A lone tryptophan stood out at this site: no other residue of its kind lay under the binder, and it offered a broad, flat, mostly nonpolar surface. It belonged to the target, an 8-oxo-dGTP diphosphatase from unclassified Acidobacteriota, and the sequence used may be one domain of that protein. Enzymes of this type clear oxidized nucleotides from the cell's pool.

Target sequence: MVIDVVAAVIRRDGKILITQRLDDVDLARLWEFPGGKVEAGESFEVALQREILEELGVEIRIHEEFFTTEHDYITKSVRLHFYVCTILRGEPAPLAVADLRWIRPDELWNFEFPPADADLIARLARDVR

Starting binder sequence, a minibinder of 63 residues: DYAKEALRKAVVAGYMEARRRGLPATFENVRPLIEEFRKENGFPPLDPEDAEDAFLKYLNSPR

Structure prediction before any mutation:
């Protein structure tokens, strides 16, 4: 089974917004790029807008799909679609995430991320060197 | 649990360092980096079997 997940690389003033997971018994405190699963009948862009509004309370402009990767877990495969985004309206607040931070791309390696995000992080950190 | 949290941190740090260096993220490549992080942070010695189990658990963490 393959699950489509959309996530936003939200850029502002040379920084990228990252969010921290709500409590997870085994892997609490991991950071990630905000987003979520695409629901049945939902376009990727609608899903991303919905998730960002739910998690952060903002409206975004979705530019282009920046990066797509696939990660195989024991029970499922996840296809991750990352979009470069900017904020159209609002100020991000941690409505459904534990925390959020604006960080420089070269700081990404200093945060604990799920393994599925590592390829994106390598791409983002390389592109700004 | 201090020992469990220390192991978790070392595993994640080792994985991220392997990826930063552009190495394949196999346990063979990550294990020495886990050990390096452990030593740098003064964590207790890691049971090799526990380290591999924690590594596999991390690899299967959902996004």
């Amino acid at each position: 089974m393959v699950i489509d997940v959309v996530a936003a690389v939200i850029r502002r003033d040379g920084k990228i917004l990252i969010t921290q997971r709500l409590d997870d018994v085994d892997l609490a405190r991991l950071w990630e790029f905000p987003g979520g699963k695409v629901e049945a009948g939902e376009s990727f862009e609608v899903a991303l807008q919905r998730e960002i509004l739910e998690e952060l309370g903002v409206e975004i402009r979705i530019h282009e799909e920046f990066f797509t990767t696939e990660h195989d877990y024991i029970t499922k495969s996840v296809r991750l679609h990352f979009y470069v985004c900017t904020i159209l309206r609002g100020e991000p607040a941690p409505l459904a995430v534990a925390d959020l931070r604006w960080i420089r791309p070269d700081e990404l390696w200093n945060f604990e991320f799920p393994p599925a995000d590592a390829d994106l992080i390598a791409r983002l950190a390389r592109d700004v060197r | 649990d201090y020992a469990k949290e220390a192991l978790r941190k070392a595993v994640v740090a080792g994985y991220m360092e392997a990826r930063r260096r552009g190495l394949p993220a196999t346990f063979e490549n990550v294990r020495p980096l886990i050990e390096e992080f452990r030593k740098e942070n003064g964590f207790p010695p890691l049971d090799p079997e526990d380290a591999e189990d924690a590594f596999l658990k991390y690899l299967n963490s959902p996004r």

That tryptophan was W109, in a target helix. Near it lay the loop residues E112, F113 and P114, then P115, A118 and D119 in a helix. The binder met this surface with helix 1, helix 3 and its C-terminal loop. In the starting design, helix 1 set M16, R19 and R20 against W109, while R8 paired with E112. Helix 3 placed K57 beside D26 and Y58 beside P114 and P115, and R63 at the tail formed a salt bridge with D117. Structures and rankings alike came from computation; nothing here was measured at the bench. The starting design was the first reference, and each variant was built on the reference of its moment.

The first variant carried Y15W, in the middle of helix 1. It ranked worse than the reference, which stayed in place. Y15 had packed against the target's P115 and hydrogen-bonded to its backbone, and W15 kept both contacts. Nearby, the binder's M16 gained A118 while R19 lost W109. The larger ring may have fitted less comfortably, though the contacts alone didn't settle it.

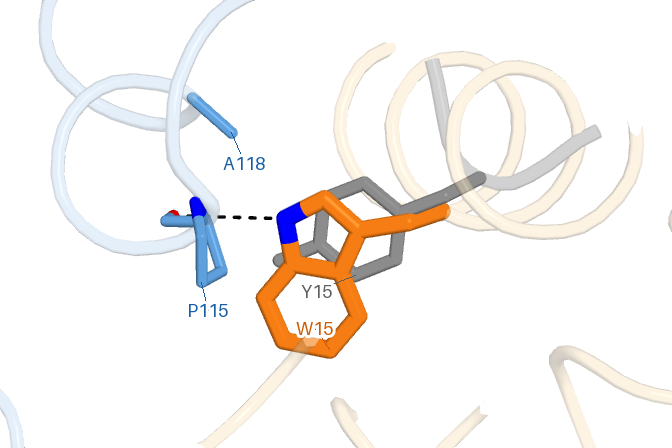
Close-up of Y15W, with the old side chain gray, the new one orange, and target residues P115 and A118 blue. Only one of the repeated predictions is pictured each time, with dashes for its possible hydrogen bonds; the text goes by what most predictions agree on, which may be fewer bonds.

The next variant paired R20Q in helix 1 with L59F in helix 3. It ranked far worse, and the reference was unchanged. R20 had packed on W109; L59 had packed on P115 and made a backbone hydrogen bond to H71. The model could not place the new complex with confidence, so no new contacts could be read, and the two substitutions could not be told apart.

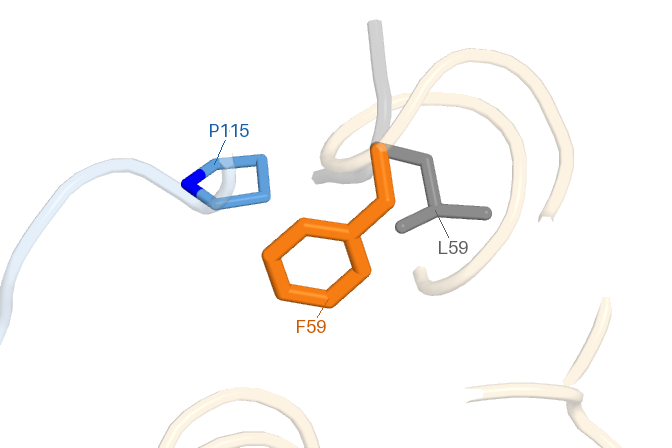
Close-up of L59F, the variant laid onto the earlier design's pose, near target residue P115.

Y58F, in helix 3, came next, and it underperformed the reference in silico, so nothing was carried forward. The Y58 side chain had hydrogen-bonded to the backbone of the target's F113 while packing on P114 and P115. F58 kept the packing and lost the hydrogen bond. The substitution removed only a hydroxyl, so that lost bond was the likely cause.

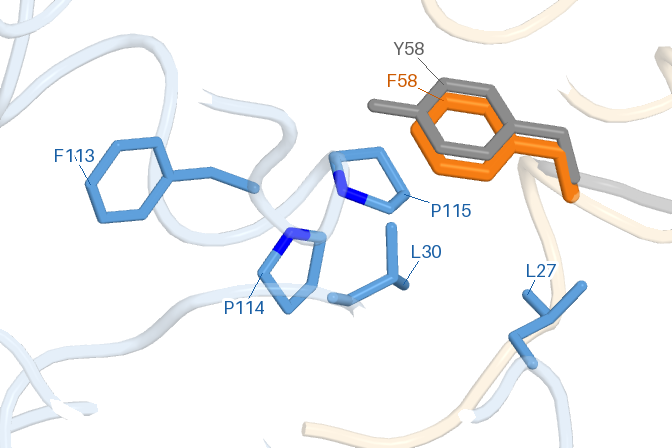
Close-up of Y58F, with target residues L27, L30, F113, P114 and P115.

Then R20F, on helix 1, facing W109. This variant outperformed the reference in silico and replaced it. R20 had touched only W109, whereas F20 packed on W109, A122, R126 and R129. M16 and R63 also gained contacts, with A118 and A116, while R19 gave up W109. A plausible reading is that an aromatic ring suited this patch better than a positive charge placed near two target arginines.

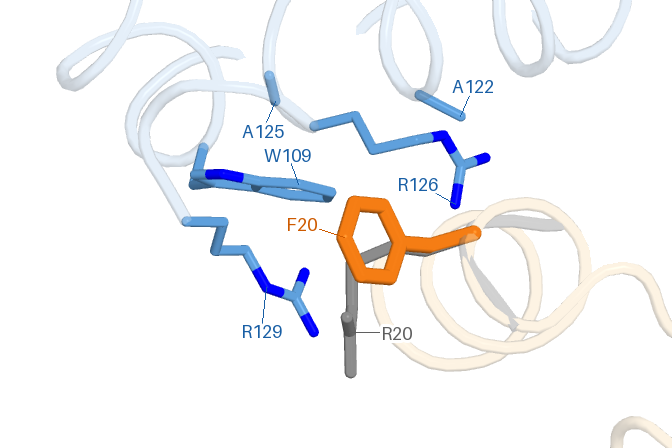
Close-up of R20F, the old binder laid onto the new pose, with target residues W109, A122, A125, R126 and R129.

The same position was tried again with F20M. The variant ranked worse, and F20 stayed. M20 still packed on W109 and A122 but no longer reached R126 or R129. Both side chains are nonpolar, so the loss probably reflected the smaller contact made without the ring.

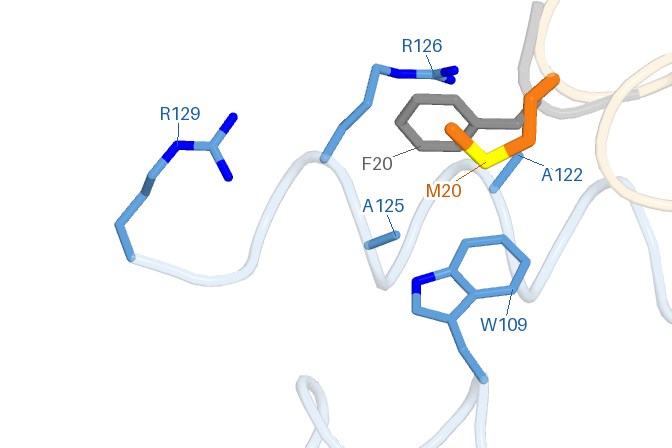
Close-up of F20M, with target residues W109, A122, A125, R126 and R129.

Y15F and E17Q were made together, both on helix 1. The pair ranked worse than the reference, which was kept. In that reference, Y15 packed on P115 and A118, and F15 did the same. E17 had formed a salt bridge with the target's R129; Q17, being uncharged, could not, and it held no steady contact. F20 gained a backbone hydrogen bond to R126. The lost charge pair was the clearest change, but the tyrosine hydroxyl went too, so the blame could not be assigned.

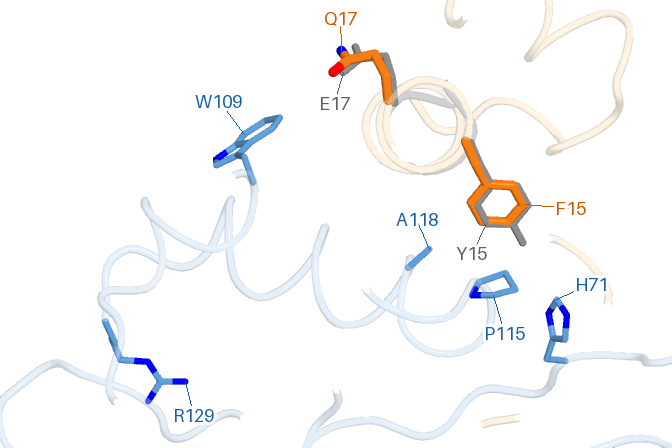
Close-up of Y15F and E17Q, with target residues H71, W109, P115, A118 and R129.

With R19K, also on helix 1, the variant ranked about level with the reference, and R19 was retained. R19 had packed on A118 and formed a salt bridge with D119. K19 did both and packed on D119 as well, while M16 exchanged F113 for I121. Either positive side chain apparently satisfied the acid.

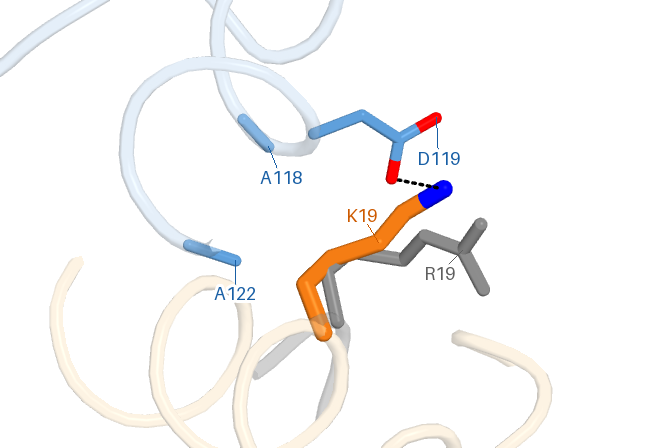
Close-up of R19K, with target residues A118, D119 and A122.

S61D moved attention to the C-terminal loop. It ranked far worse, and S61 stayed. The backbone hydrogen bond from position 61 to the target's Y73 survived, and D61 even gained a salt bridge with R21. Elsewhere, Y15 lost A118, and R63 lost its packing on A116 and D117. The new charge pair seems not to have made up for that disturbance.

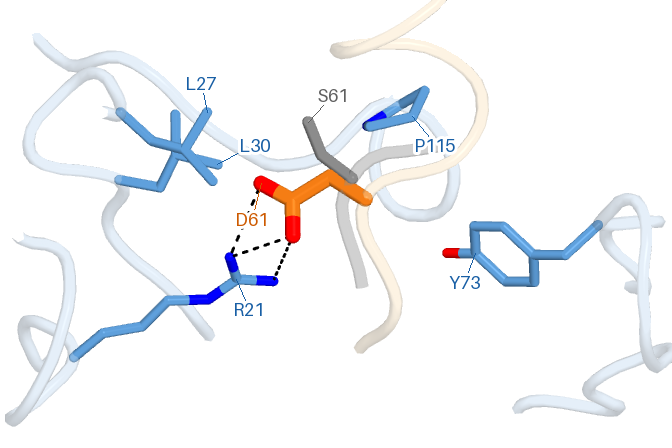
Close-up of S61D, with target residues R21, L27, L30, Y73 and P115.

Y58F returned, this time with N60S, both in helix 3. The variant ranked far worse, and neither substitution was kept. F58 again lost the hydrogen bond to the F113 backbone while holding P114 and P115. N60 had made only slight contact with Y73 and I74, and S60 touched Y73 alone. Y58F had already ranked worse by itself, but on an earlier reference, so the share owed to N60S remained uncertain.

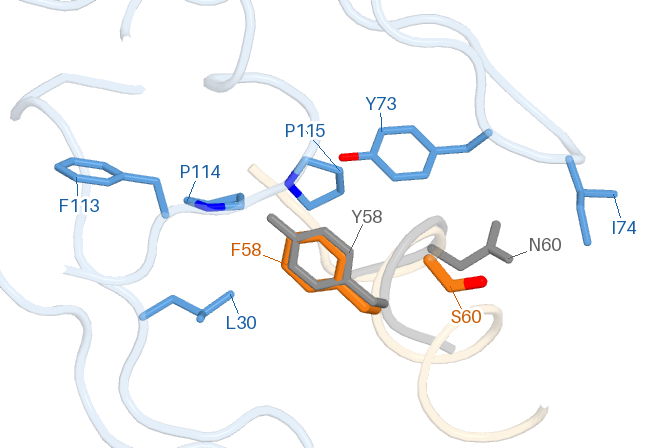
Close-up of Y58F and N60S, with target residues L30, Y73, I74, F113, P114 and P115.

S61L was the next substitution in the loop. It ranked far worse than the reference, which did not change. S61 had offered its backbone hydrogen bond to Y73; with L61, the model gave no placement worth trusting. A bulkier, nonpolar side chain may have been unwelcome here, but there were no dependable contacts to show why.

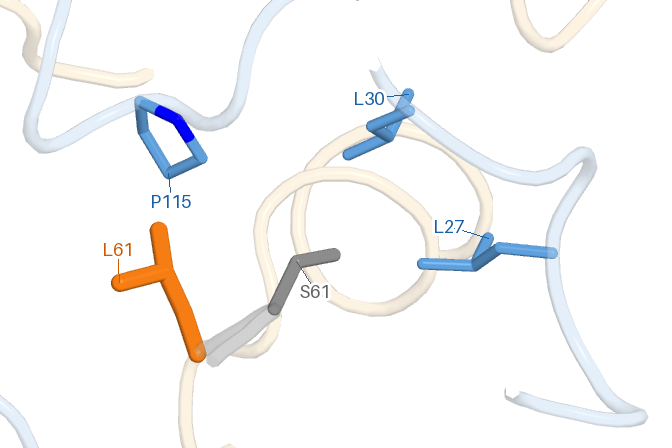
Close-up of S61L, the variant laid onto the earlier design's pose, with target residues L27, L30 and P115.

At the last residue of the binder, R63Q ranked worse, and R63 was kept. R63 had formed salt bridges with E32 and D117, hydrogen-bonded to the backbone of F33, and packed on L80, A116 and D117. Q63 kept L80, a hydrogen bond to D117 and the backbone link to Y73, and added a backbone link to R21. Losing the positive charge beside two target acids was the likely cost.

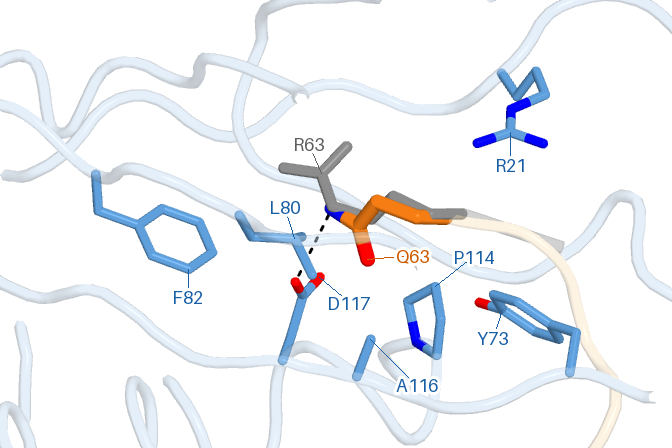
Close-up of R63Q, with target residues R21, Y73, L80, F82, P114, A116 and D117.

R8F in helix 1 and Y58N in helix 3 were combined. The variant ranked far worse, and the reference held. R8 had formed a salt bridge with E112 and packed on A28; Y58 had made its usual contacts with F113, P114 and P115. The complex could not be modelled reliably afterward. Both substitutions removed chemistry that had been in use, but their effects were not separated.

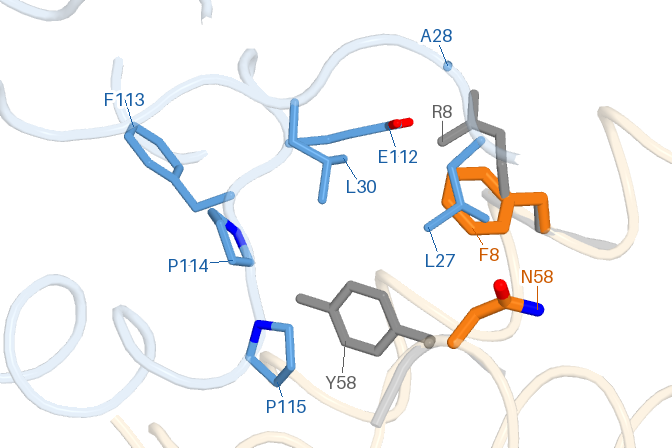
Close-up of R8F and Y58N, the variant laid onto the earlier design's pose, with target residues L27, A28, L30, E112, F113, P114 and P115.

S61T was the third substitution tried at that loop position. It ranked better and became the new reference. T61 made the same backbone hydrogen bond to Y73 as S61, with no other recorded change, so the contacts did not explain the gain. Threonine did keep the side chain small, polar and uncharged, unlike D61 or L61.

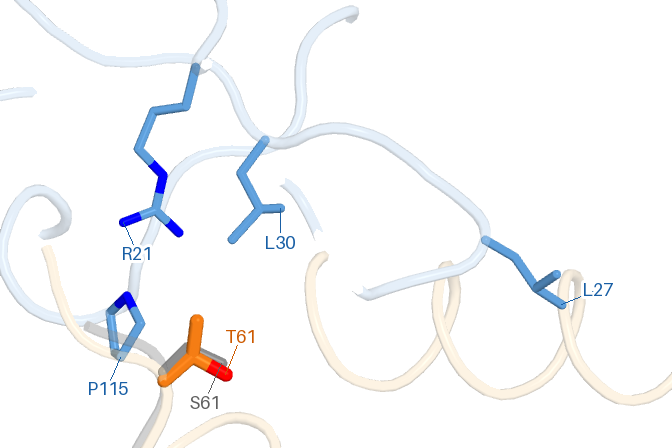
Close-up of S61T, with target residues R21, L27, L30 and P115.

K9Y in helix 1 and K57L in helix 3 formed the next pair. It ranked far worse, leaving the reference as it was. K9 had only grazed E112, while K57 had held a salt bridge with D26. No reliable arrangement was predicted for the variant. Leucine cannot pair with an acid, which may have mattered, but K9Y was never tested alone.

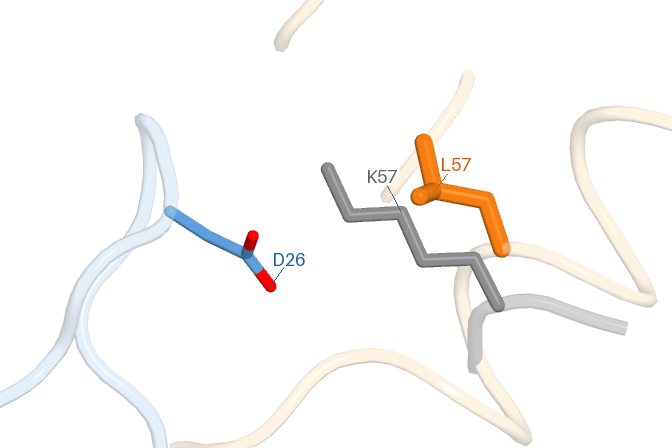
Close-up of K57L, the variant laid onto the earlier design's pose, with target residue D26.

K9R and V12I were then introduced together on helix 1. The variant outperformed the reference in silico, and both substitutions were carried forward. R9 grazed E112 just as K9 had, and I12 packed on E112 just as V12 had. The listed contacts therefore gave no reason for the gain, and the credit could not be divided.

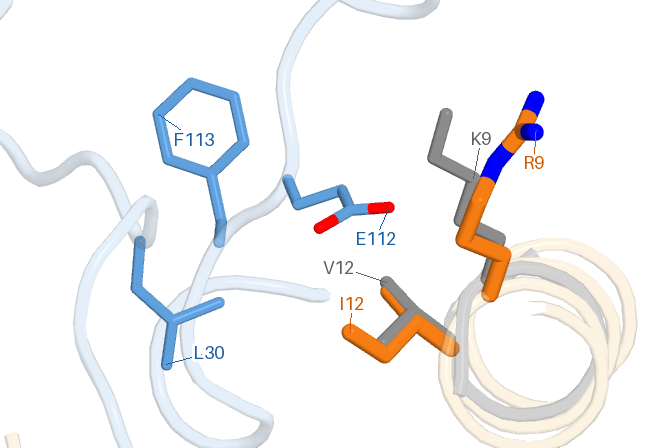
Close-up of K9R and V12I, with target residues L30, E112 and F113.

The same two positions were altered again, with R9I and I12K. This variant ranked far worse, and R9 and I12 stayed. I9 lost its slight touch on E112, though K12 still packed there. Y15 and F20 gained hydrogen bonds to the target backbone, at P115 and R126. Against that, M16 traded F113 for I121, E17 lost its salt bridge with R129, and Y58 lost P114. Swapping charge and nonpolar character between the two positions may have unsettled the helix's fit.

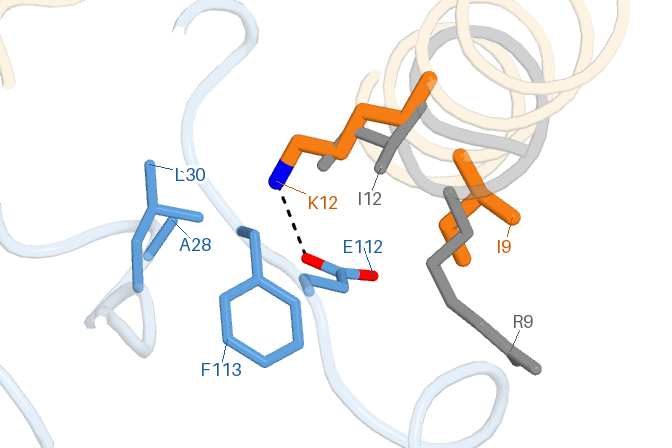
Close-up of R9I and I12K, with target residues A28, L30, E112 and F113.

M16S, in the middle of helix 1, ranked far worse, and M16 was kept. M16 had packed on F113 and A118; S16 touched only W109. F20 gained a backbone hydrogen bond to R126, while E17 lost R129. A short polar side chain probably could not fill the space of a long nonpolar one.

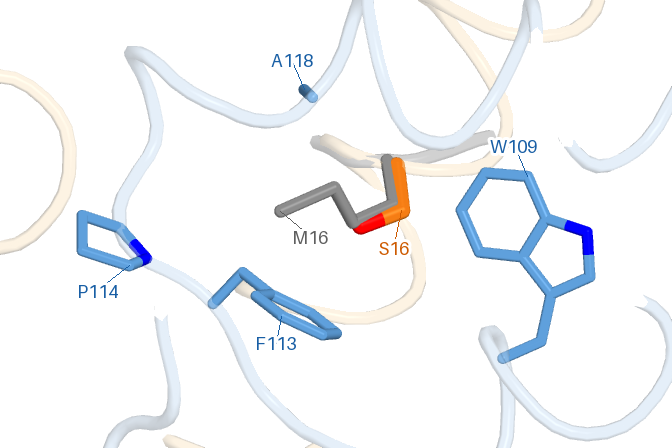
Close-up of M16S, with target residues W109, F113, P114 and A118.

A6V, near the start of helix 1, ranked about the same as the reference, which was retained. Neither A6 nor V6 had a steady contact with the target, which fits the lack of any real effect.

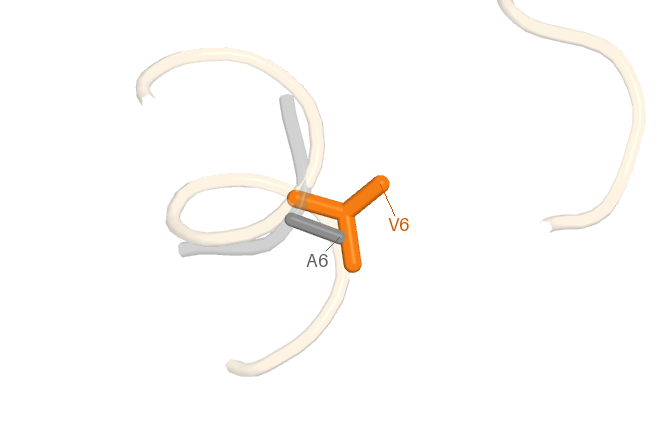
Close-up of A6V, where no target residue is close enough to be drawn.

N60Y, in helix 3, ranked far worse, and N60 stayed. N60 had only brushed Y73 and I74. With Y60, the predicted complex lost its reliable placement, perhaps because the much larger side chain did not fit, though no contacts could confirm it.

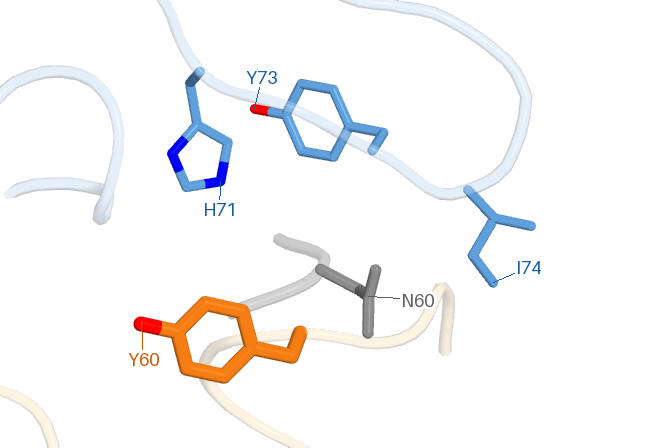
Close-up of N60Y, the variant laid onto the earlier design's pose, with target residues H71, Y73 and I74.

The reference left standing carried K9R, V12I, R20F and S61T, and it ranked far better than the starting design.

Final binder sequence: DYAKEALRRAVIAGYMEARFRGLPATFENVRPLIEEFRKENGFPPLDPEDAEDAFLKYLNTPR

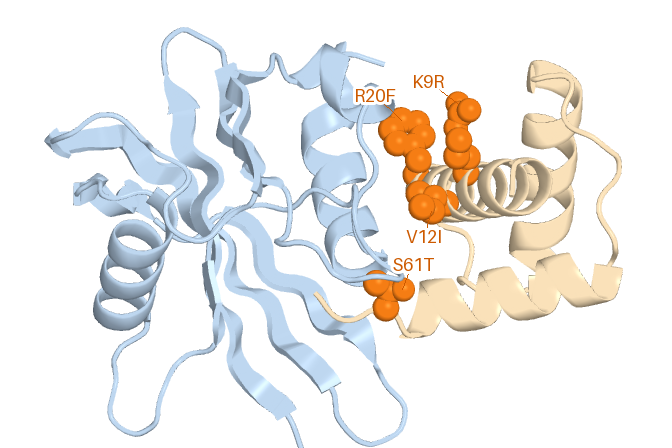
The whole final complex, with the target pale blue, the binder pale orange, and the side chains that differ from the start as orange spheres.

What, then, did the predictions favor against this target? Along helix 1, they favored an aromatic side chain at position 20, where F20 spread over W109, A122, A125, R126 and R129, and a long nonpolar one at 16. Tyrosine served best at 15 among the residues tried. Position 19 needed a positive charge for D119, from arginine or lysine. E17 opposite R129 and R8 opposite E112 looked worth keeping, though each was changed only alongside another residue. The same doubt applied to R9 and I12, which were favored as a pair.

In helix 3, Y58 earned its place through both its ring and its hydroxyl. N60 tolerated no tested change, although serine there was tried only with Y58F. K57 opposite D26 and L59 near H71 were best left alone, on evidence mixed with other substitutions. In the loop, position 61 favored a small, polar, uncharged side chain, threonine over serine, and R63 favored its positive charge among E32 and D117. The things to avoid were an acid or a bulky nonpolar group at 61, a short polar side chain at 16, and the loss of charges already paired with the target.